Our target was MntR from Spirochaetales, a transcriptional regulator, and the sequence used may cover just one domain. The site lay along one of its helices and the neighbouring loops.

Target sequence: MTQSLEDYLEMVSFLADEGEVRVTDIAARLDVSKPSVLTALKILEDQSLIKHEHYGLVTLTKTGVARAAEIRERHSLLTNFLHNIVGVSGETAEKDACKMEHLLSDETLKKIKALVKNASVEKSA

We began with this 64-residue minibinder: MSPEAEYYLEYFKEDYEEAKRKGDEEAVAKLLGEFDGMAELFAKDEEEKRELYRRLAEIIRANA

Structure prediction before any mutation:
Amino acid sequence: MTQSLEDYLEMVSFLADEGEVRVTDIAARLDVSKPSVLTALKILEDQSLIKHEHYGLVTLTKTGVARAAEIRERHSLLTNFLHNIVGVSGETAEKDACKMEHLLSDETLKKIKALVKNASVEKSA
Amino acid sequence: MSPEAEYYLEYFKEDYEEAKRKGDEEAVAKLLGEFDGMAELFAKDEEEKRELYRRLAEIIRANA
Repeated sequence: MTQSLEDYLEMVSFLADEGEVRVTDIAARLDVSKPSVLTALKILEDQSLIKHEHYGLVTLTKTGVARAAEIRERHSLLTNFLHNIVGVSGETAEKDACKMEHLLSDETLKKIKALVKNASVEKSA
Repeated sequence: MSPEAEYYLEYFKEDYEEAKRKGDEEAVAKLLGEFDGMAELFAKDEEEKRELYRRLAEIIRANA
């Protein structure tokens, strides 16, 4: 799955937490054309990650939920690291996490996860 | 033609008309450049693909 398709799946998952997911909502949030959204959704549907229903409603499959959860966990991990360990503002952390979350190797993410976990243990001790 | 392809064309027409109204040449070029990929994804056969391009030509002509 490409970097931009991960962004679409993540957005579908985020919006699903808020309610019904529509093509127009995705387009507005990602600042892309509605046709671009439909093309991405077709590819995600062909991969069995979403279902695109009549009148533009979009739902996640069970596989789609699991895959989106992995992507969102990566984002949350990086935001936490940047904000709470590196010390940038919450807004800066969120923006920078979005930029870097698709660029990092699994090795780097694993090391970052260990750093975040260690910092949490120190605080609770 | 499939309902998904009809919905795509409806949104394409909306965004194309808006881009033309604004004189947003980059948006027009992007929409046109994406159409080939969409036609490959949505058309079940060559007949549907030809129909999609016929509809595109109508949209372009109507907004010349």

The binder's first helix laid Tyr8, Tyr11 and Phe12 around the target's Pro35 and Leu38, and Tyr7 against the target's Tyr55. Its Glu4 and Asp15 formed salt bridges with target Lys42 and Lys34, respectively, while its second helix covered the target from Pro35 to Ile43.

A script chose the changes, applying each step to the best design so far, the baseline. All structures and binding effects here are computed, and only experiments could confirm them.

## Step 1: Y8M and D15E

Y8M with D15E left predicted binding about the same. Binder Tyr8 had rested on target Pro35 and Leu38, whereas methionine only grazed Leu38. The longer Glu15 kept the salt bridge to target Lys34 but lost the hydrogen bond to its backbone. New packing by binder Tyr11, Met38 and Phe42 may have compensated. The baseline stayed.

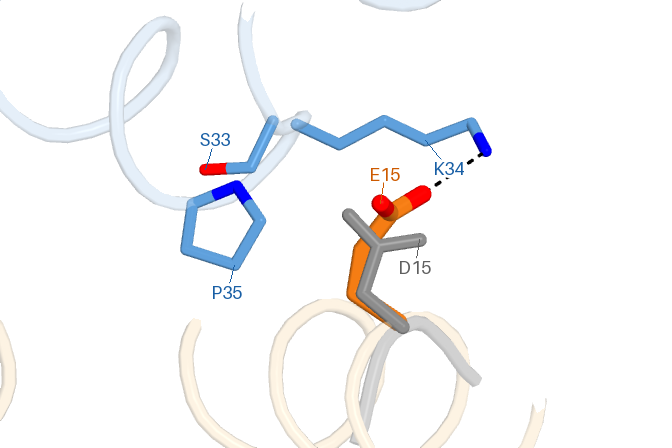
D15E, with the old side chain gray, the new one orange, and target Ser33, Lys34 and Pro35 blue. Here and below, any dashes link polar atoms that lie close in one sampled model; the description keeps to bonds found in a majority of the models.

## Step 2: E14Q and D15P

The calculation strongly disfavored E14Q with D15P. Binder Asp15 had held target Lys34, which Glu14 scarcely reached, and the variant could not be placed reliably. Proline lacks both the charge and the backbone hydrogen that a helix needs, making it the likelier culprit. Neither change was kept.

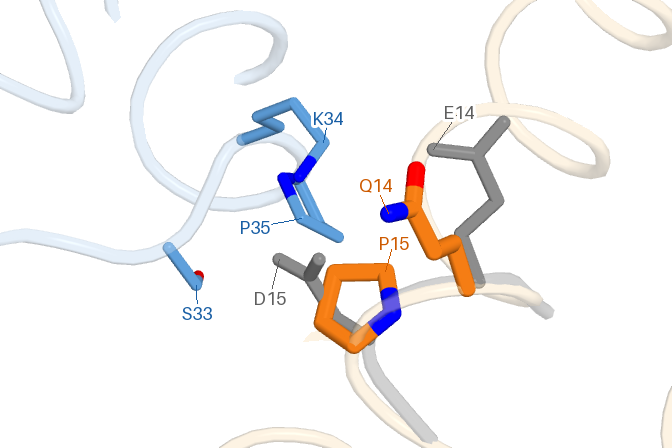
D15P and E14Q overlaid on the baseline pose, beside target Ser33, Lys34 and Pro35.

## Step 3: L41F and F42Q

L41F and F42Q were predicted to destabilize the complex severely, and were dropped. Binder Leu41 had lain against target Thr39, Lys42 and Ile43, with Phe42 also touching that lysine. No dependable arrangement emerged, but a bulky ring and a polar amide may have spoiled this hydrophobic fit.

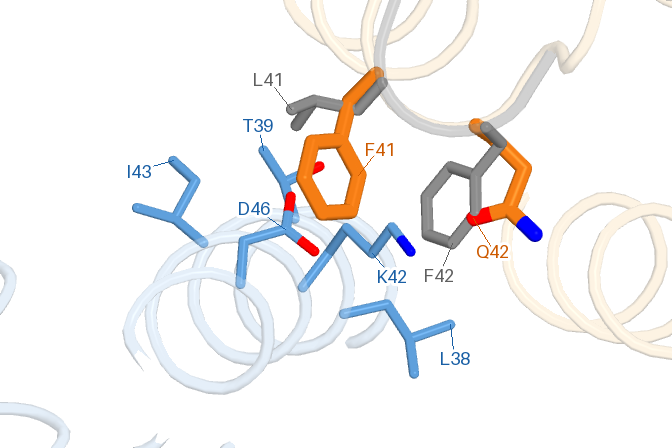
L41F and F42Q on the baseline pose, near target Thr39, Lys42 and Ile43.

## Step 4: A5D and Y11F

With A5D and Y11F, the modelled interface improved. Binder position 5 made no lasting target contact either way. Without its hydroxyl, the ring at 11 kept target Lys34 and Leu38, left Pro35 and reached Val23 and Thr24. That largely nonpolar patch plausibly suited phenylalanine, although Asp5 may have contributed. Both changes entered the baseline.

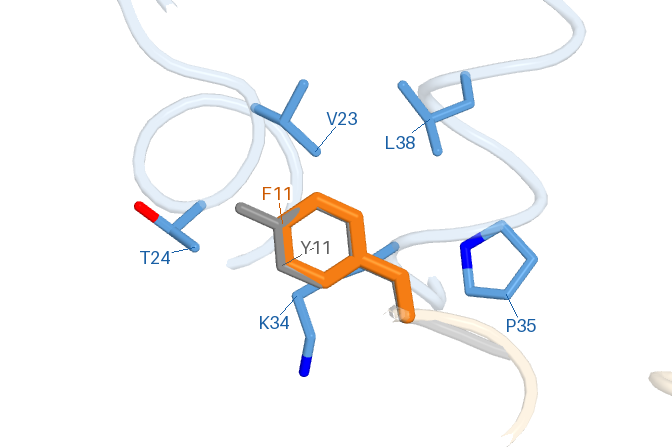
Y11F among target Val23, Thr24, Lys34, Pro35 and Leu38.

## Step 5: D15E and F42W

D15E plus F42W was predicted to diminish binding sharply, so the baseline stood. The original residues had contacted target Lys34, Pro35 and Lys42; the variant had no trustworthy placement. Because D15E was tolerated in step 1, suspicion fell on tryptophan, perhaps too large for its position.

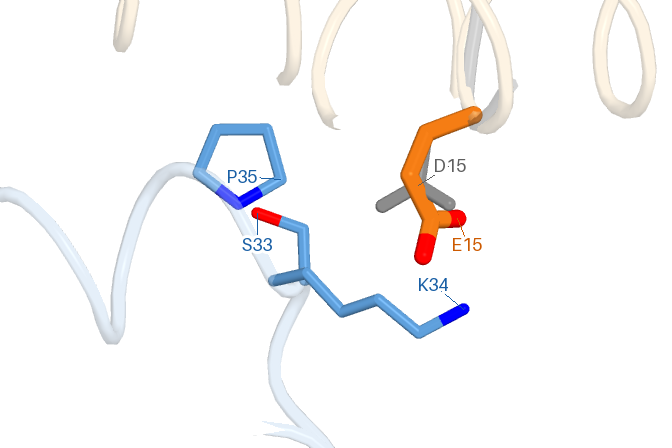
D15E beside target Ser33, Lys34 and Pro35.

## Step 6: Y8K and E14L

Next came Y8K and E14L, heavily disfavored by the calculation and discarded. The binding geometry became uncertain. Lysine replaced a ring that had covered target Pro35 and Leu38, and both changes made the binder less negative, probably a poor match for a site bearing lysines.

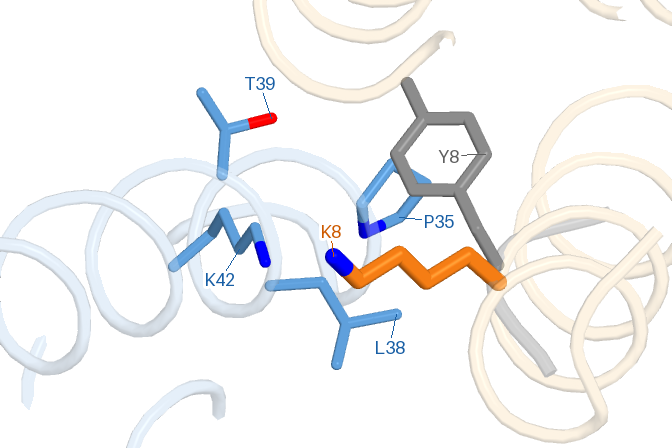
Y8K on the baseline pose, facing target Pro35, Leu38, Thr39 and Lys42.

## Step 7: D15A and D45S

The calculation was essentially indifferent to D15A with D45S, and neither was retained. Binder Ala15 still touched target Pro35 but gave up the salt bridge and hydrogen bond to Lys34. Binder Phe11 gained contact with Pro35, while loop position 45 remained without a steady partner. An attractive salt bridge, then, appeared dispensable here.

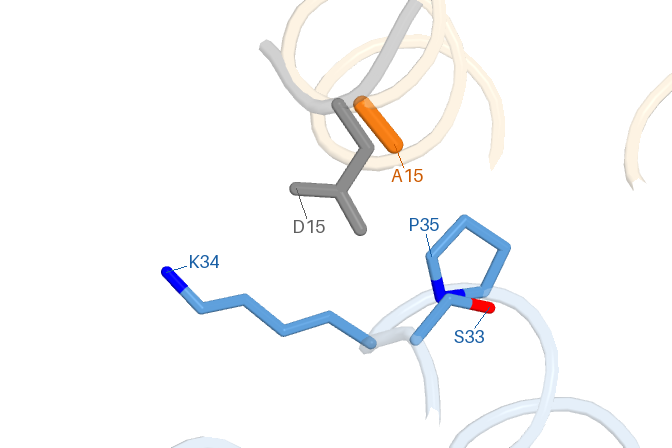
D15A next to target Ser33, Lys34 and Pro35.

## Step 8: Y8G and D15V

The modelled interface deteriorated badly with Y8G and D15V, which were set aside. No clear binding mode remained. Glycine removed the ring facing target Pro35 and Leu38, and valine removed the charge facing Lys34. Both are also poor helix formers, so the binder's first helix may have suffered.

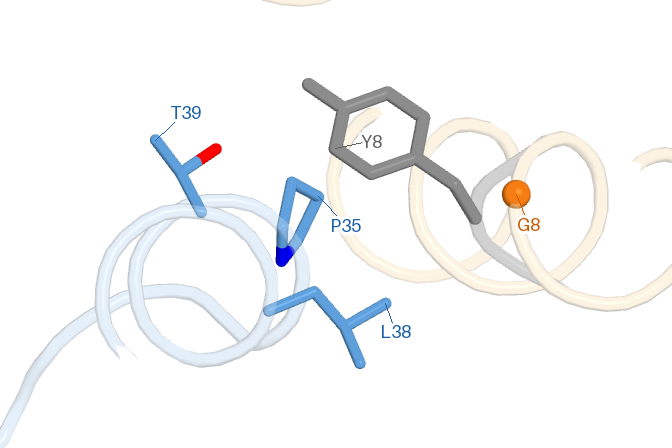
Y8G superimposed on the baseline pose, with target Pro35, Leu38 and Thr39.

## Step 9: F11D and E34N

F11D with E34N was predicted to destabilize the complex greatly, and went no further. The new contacts could not be established. Aspartate presumably put a charge where binder Phe11 had nestled against target Val23 and Leu38, and the shorter Asn34 may have fallen short of target Ser36.

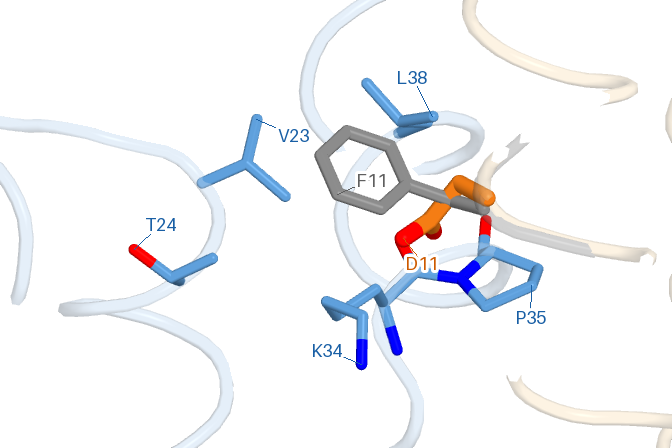
F11D on the baseline pose, amid target Val23, Thr24, Lys34 and Leu38.

## Step 10: F12I and E34D

F12I and E34D were strongly disfavored by the calculation, leaving the baseline unchanged. Binder Phe12 had touched target Pro35, and Glu34 had hydrogen-bonded to target Ser36; now the binder's position was unresolved. Each replacement kept its broad chemical class but was shorter, suggesting that reach mattered at one or both positions.

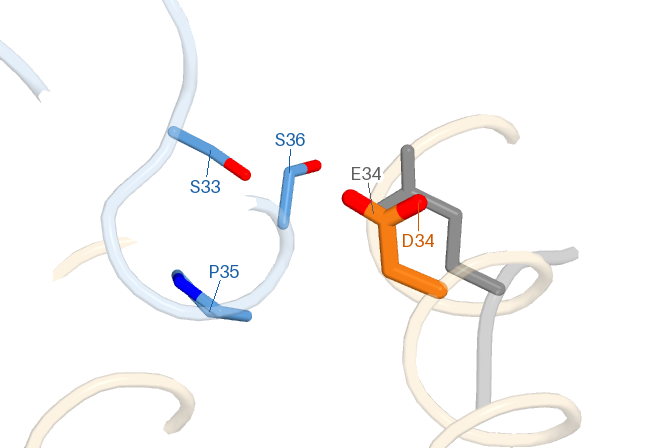
E34D overlaid on the baseline pose, near target Ser33, Pro35 and Ser36.

## Step 11: Y7E and E10D

Y7E together with E10D was predicted to boost binding greatly. In the baseline, binder Tyr7 had simply leaned on target Leu38, His52 and Tyr55. Glu7 lay against Leu38, His54 and Tyr55, and hydrogen-bonded to His52 and the Tyr55 backbone, while its own backbone also bonded to Tyr55.

Binder Glu10 had lacked a steady partner, but Asp10 touched and hydrogen-bonded to target Tyr55. Nearby, binder Pro3 met target His54, and the backbone of binder Glu6 bonded to Tyr55. Carboxylates accept hydrogen bonds well, and this edge of the target apparently had donors to offer. The credit belonged to the pair, and both joined the baseline.

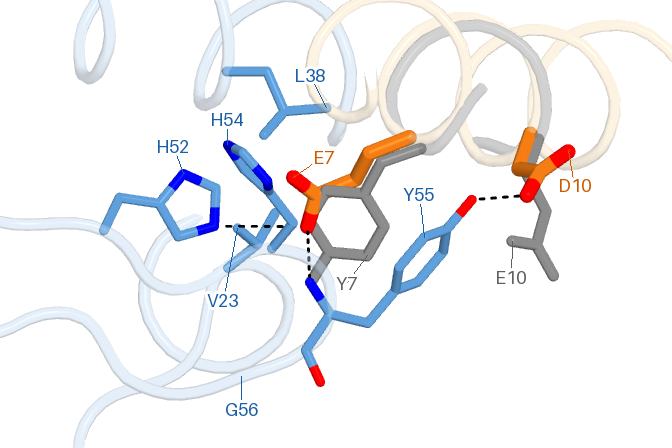
Y7E and E10D with target Leu38, His52, His54 and Tyr55.

## Step 12: E7W and F42D

Under E7W and F42D, the modelled interface deteriorated drastically, and we kept the baseline. The variant found no convincing fit. Tryptophan could not accept the hydrogen bonds that Glu7's carboxylate had taken from target His52 and Tyr55. Aspartate might have paired with target Lys42, but it sacrificed the binder's ring there.

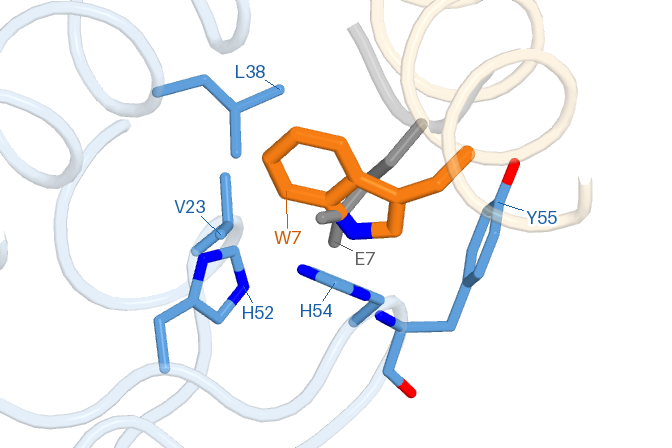
E7W on the baseline pose, beside target Leu38, His52, His54 and Tyr55.

## Step 13: D15E and K20M

Predicted binding hardly moved with D15E and K20M, and neither was adopted. Binder Glu15 preserved the salt bridge and backbone hydrogen bond to target Lys34, and reached Ser33. Binder Phe11 gained target Pro35, but Glu14 lost its own bridge to Lys34, possibly an even trade. Binder position 20 made no persistent contact.

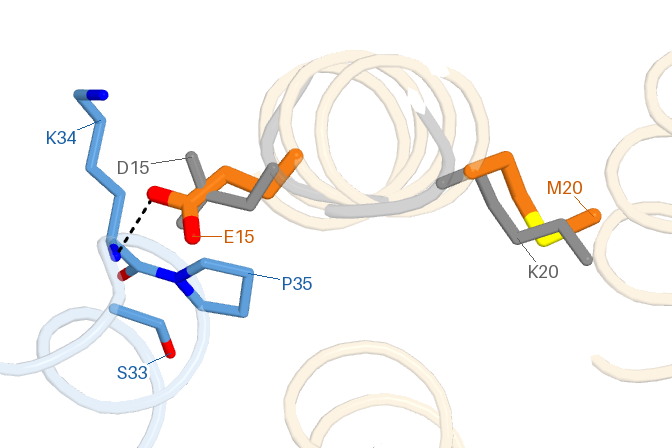
D15E and K20M, shown with target Ser33, Lys34 and Pro35.

## Step 14: Y8N and F11Y

Y8N with F11Y was neither favored nor disfavored by the calculation, so the baseline held. Binder Asn8 kept target Leu38 but lost Pro35, Tyr11 lost target Thr24, and Glu7 slipped off Leu38. Perhaps in compensation, binder Glu14, Glu34 and Leu41 gained contacts with target Lys34, Ser33 and Thr39, respectively. A ring at position 8 was evidently optional.

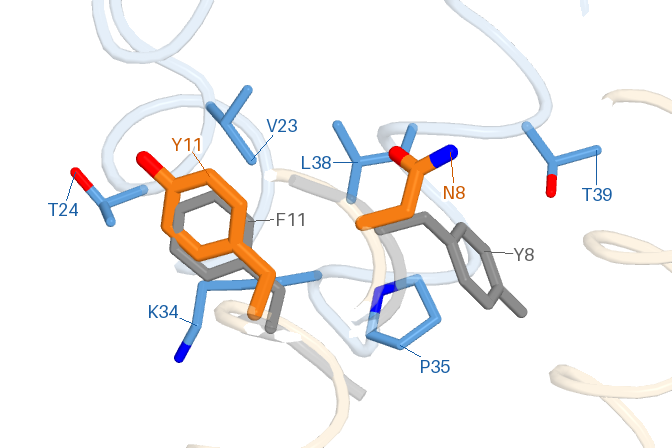
F11Y and Y8N near target Val23, Thr24, Lys34, Pro35 and Leu38.

## Step 15: Y8M and E34L

Y8M and E34L were predicted to diminish binding steeply, and were dropped. No reliable complex was available to inspect. Methionine had been tolerated in step 1, on an earlier baseline, which pointed toward leucine: its side chain could not replace binder Glu34's hydrogen bond to target Ser36.

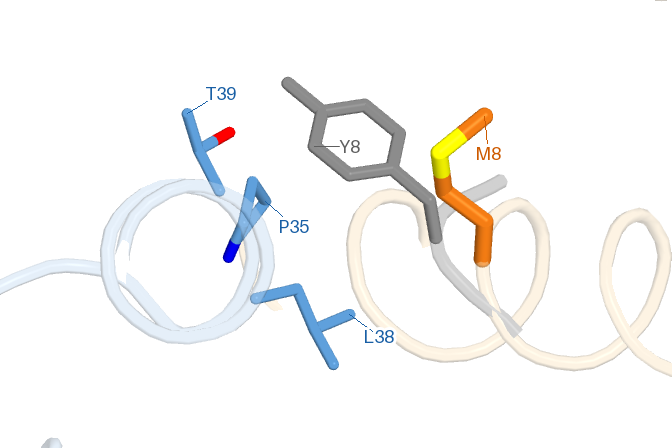
Y8M laid onto the baseline pose, with target Pro35, Leu38 and Thr39.

## Step 16: E7K and E14R

The calculation strongly disfavored E7K with E14R, and neither was carried forward. Binder Glu7 had bonded to target His52 and Tyr55, and Glu14 had paired with target Lys34. The variant's placement was doubtful, but reversing both charges probably broke those links and repelled the lysine.

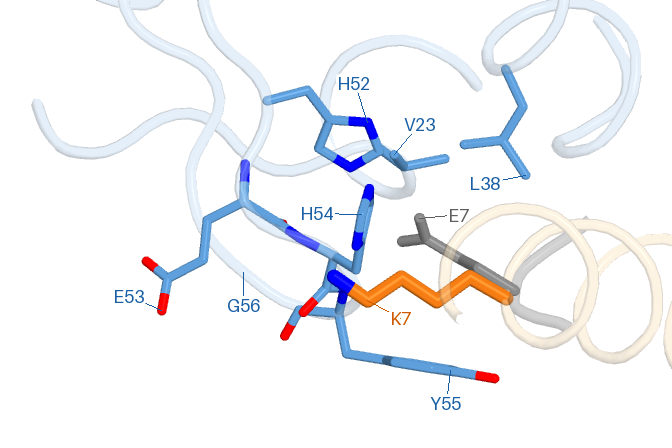
E7K on the baseline pose, facing target His52, Glu53, His54 and Tyr55.

## The resulting design

The best design carried A5D, Y7E, E10D and Y11F, and was predicted to bind far better than the start.

Final sequence: MSPEDEEYLDFFKEDYEEAKRKGDEEAVAKLLGEFDGMAELFAKDEEEKRELYRRLAEIIRANA

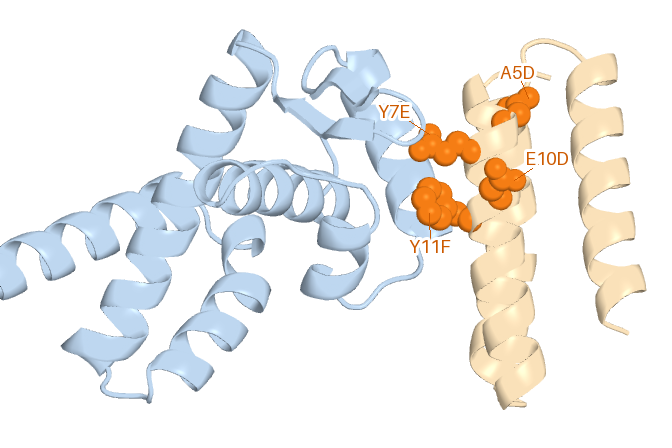
The final complex, with the target pale blue, the binder pale orange and the changed side chains as orange spheres.

So what did this target want? The predictions favored acidic hydrogen-bond acceptors at binder positions 7 and 10, facing target His52 and Tyr55, and an aromatic ring at 11 against target Val23 and Leu38. They also favored keeping binder Glu34 for target Ser36, Phe12 for target Pro35, and the hydrophobic Leu41 and Phe42 around target Lys42, although paired changes left individual roles inferred. Binder Glu4 and Glu14 met the target's lysines, but Glu4 was never varied.

There was more freedom at binder position 8, which tolerated methionine or asparagine, and at 15, which tolerated glutamate or alanine. The predictions argued against proline or glycine within the first helix, positive charges along its binding face, charged or polar replacements for the rings at 11 and 42 (tyrosine at 11 aside), extra bulk at 41 or 42, and a shorter or nonpolar side chain at 34.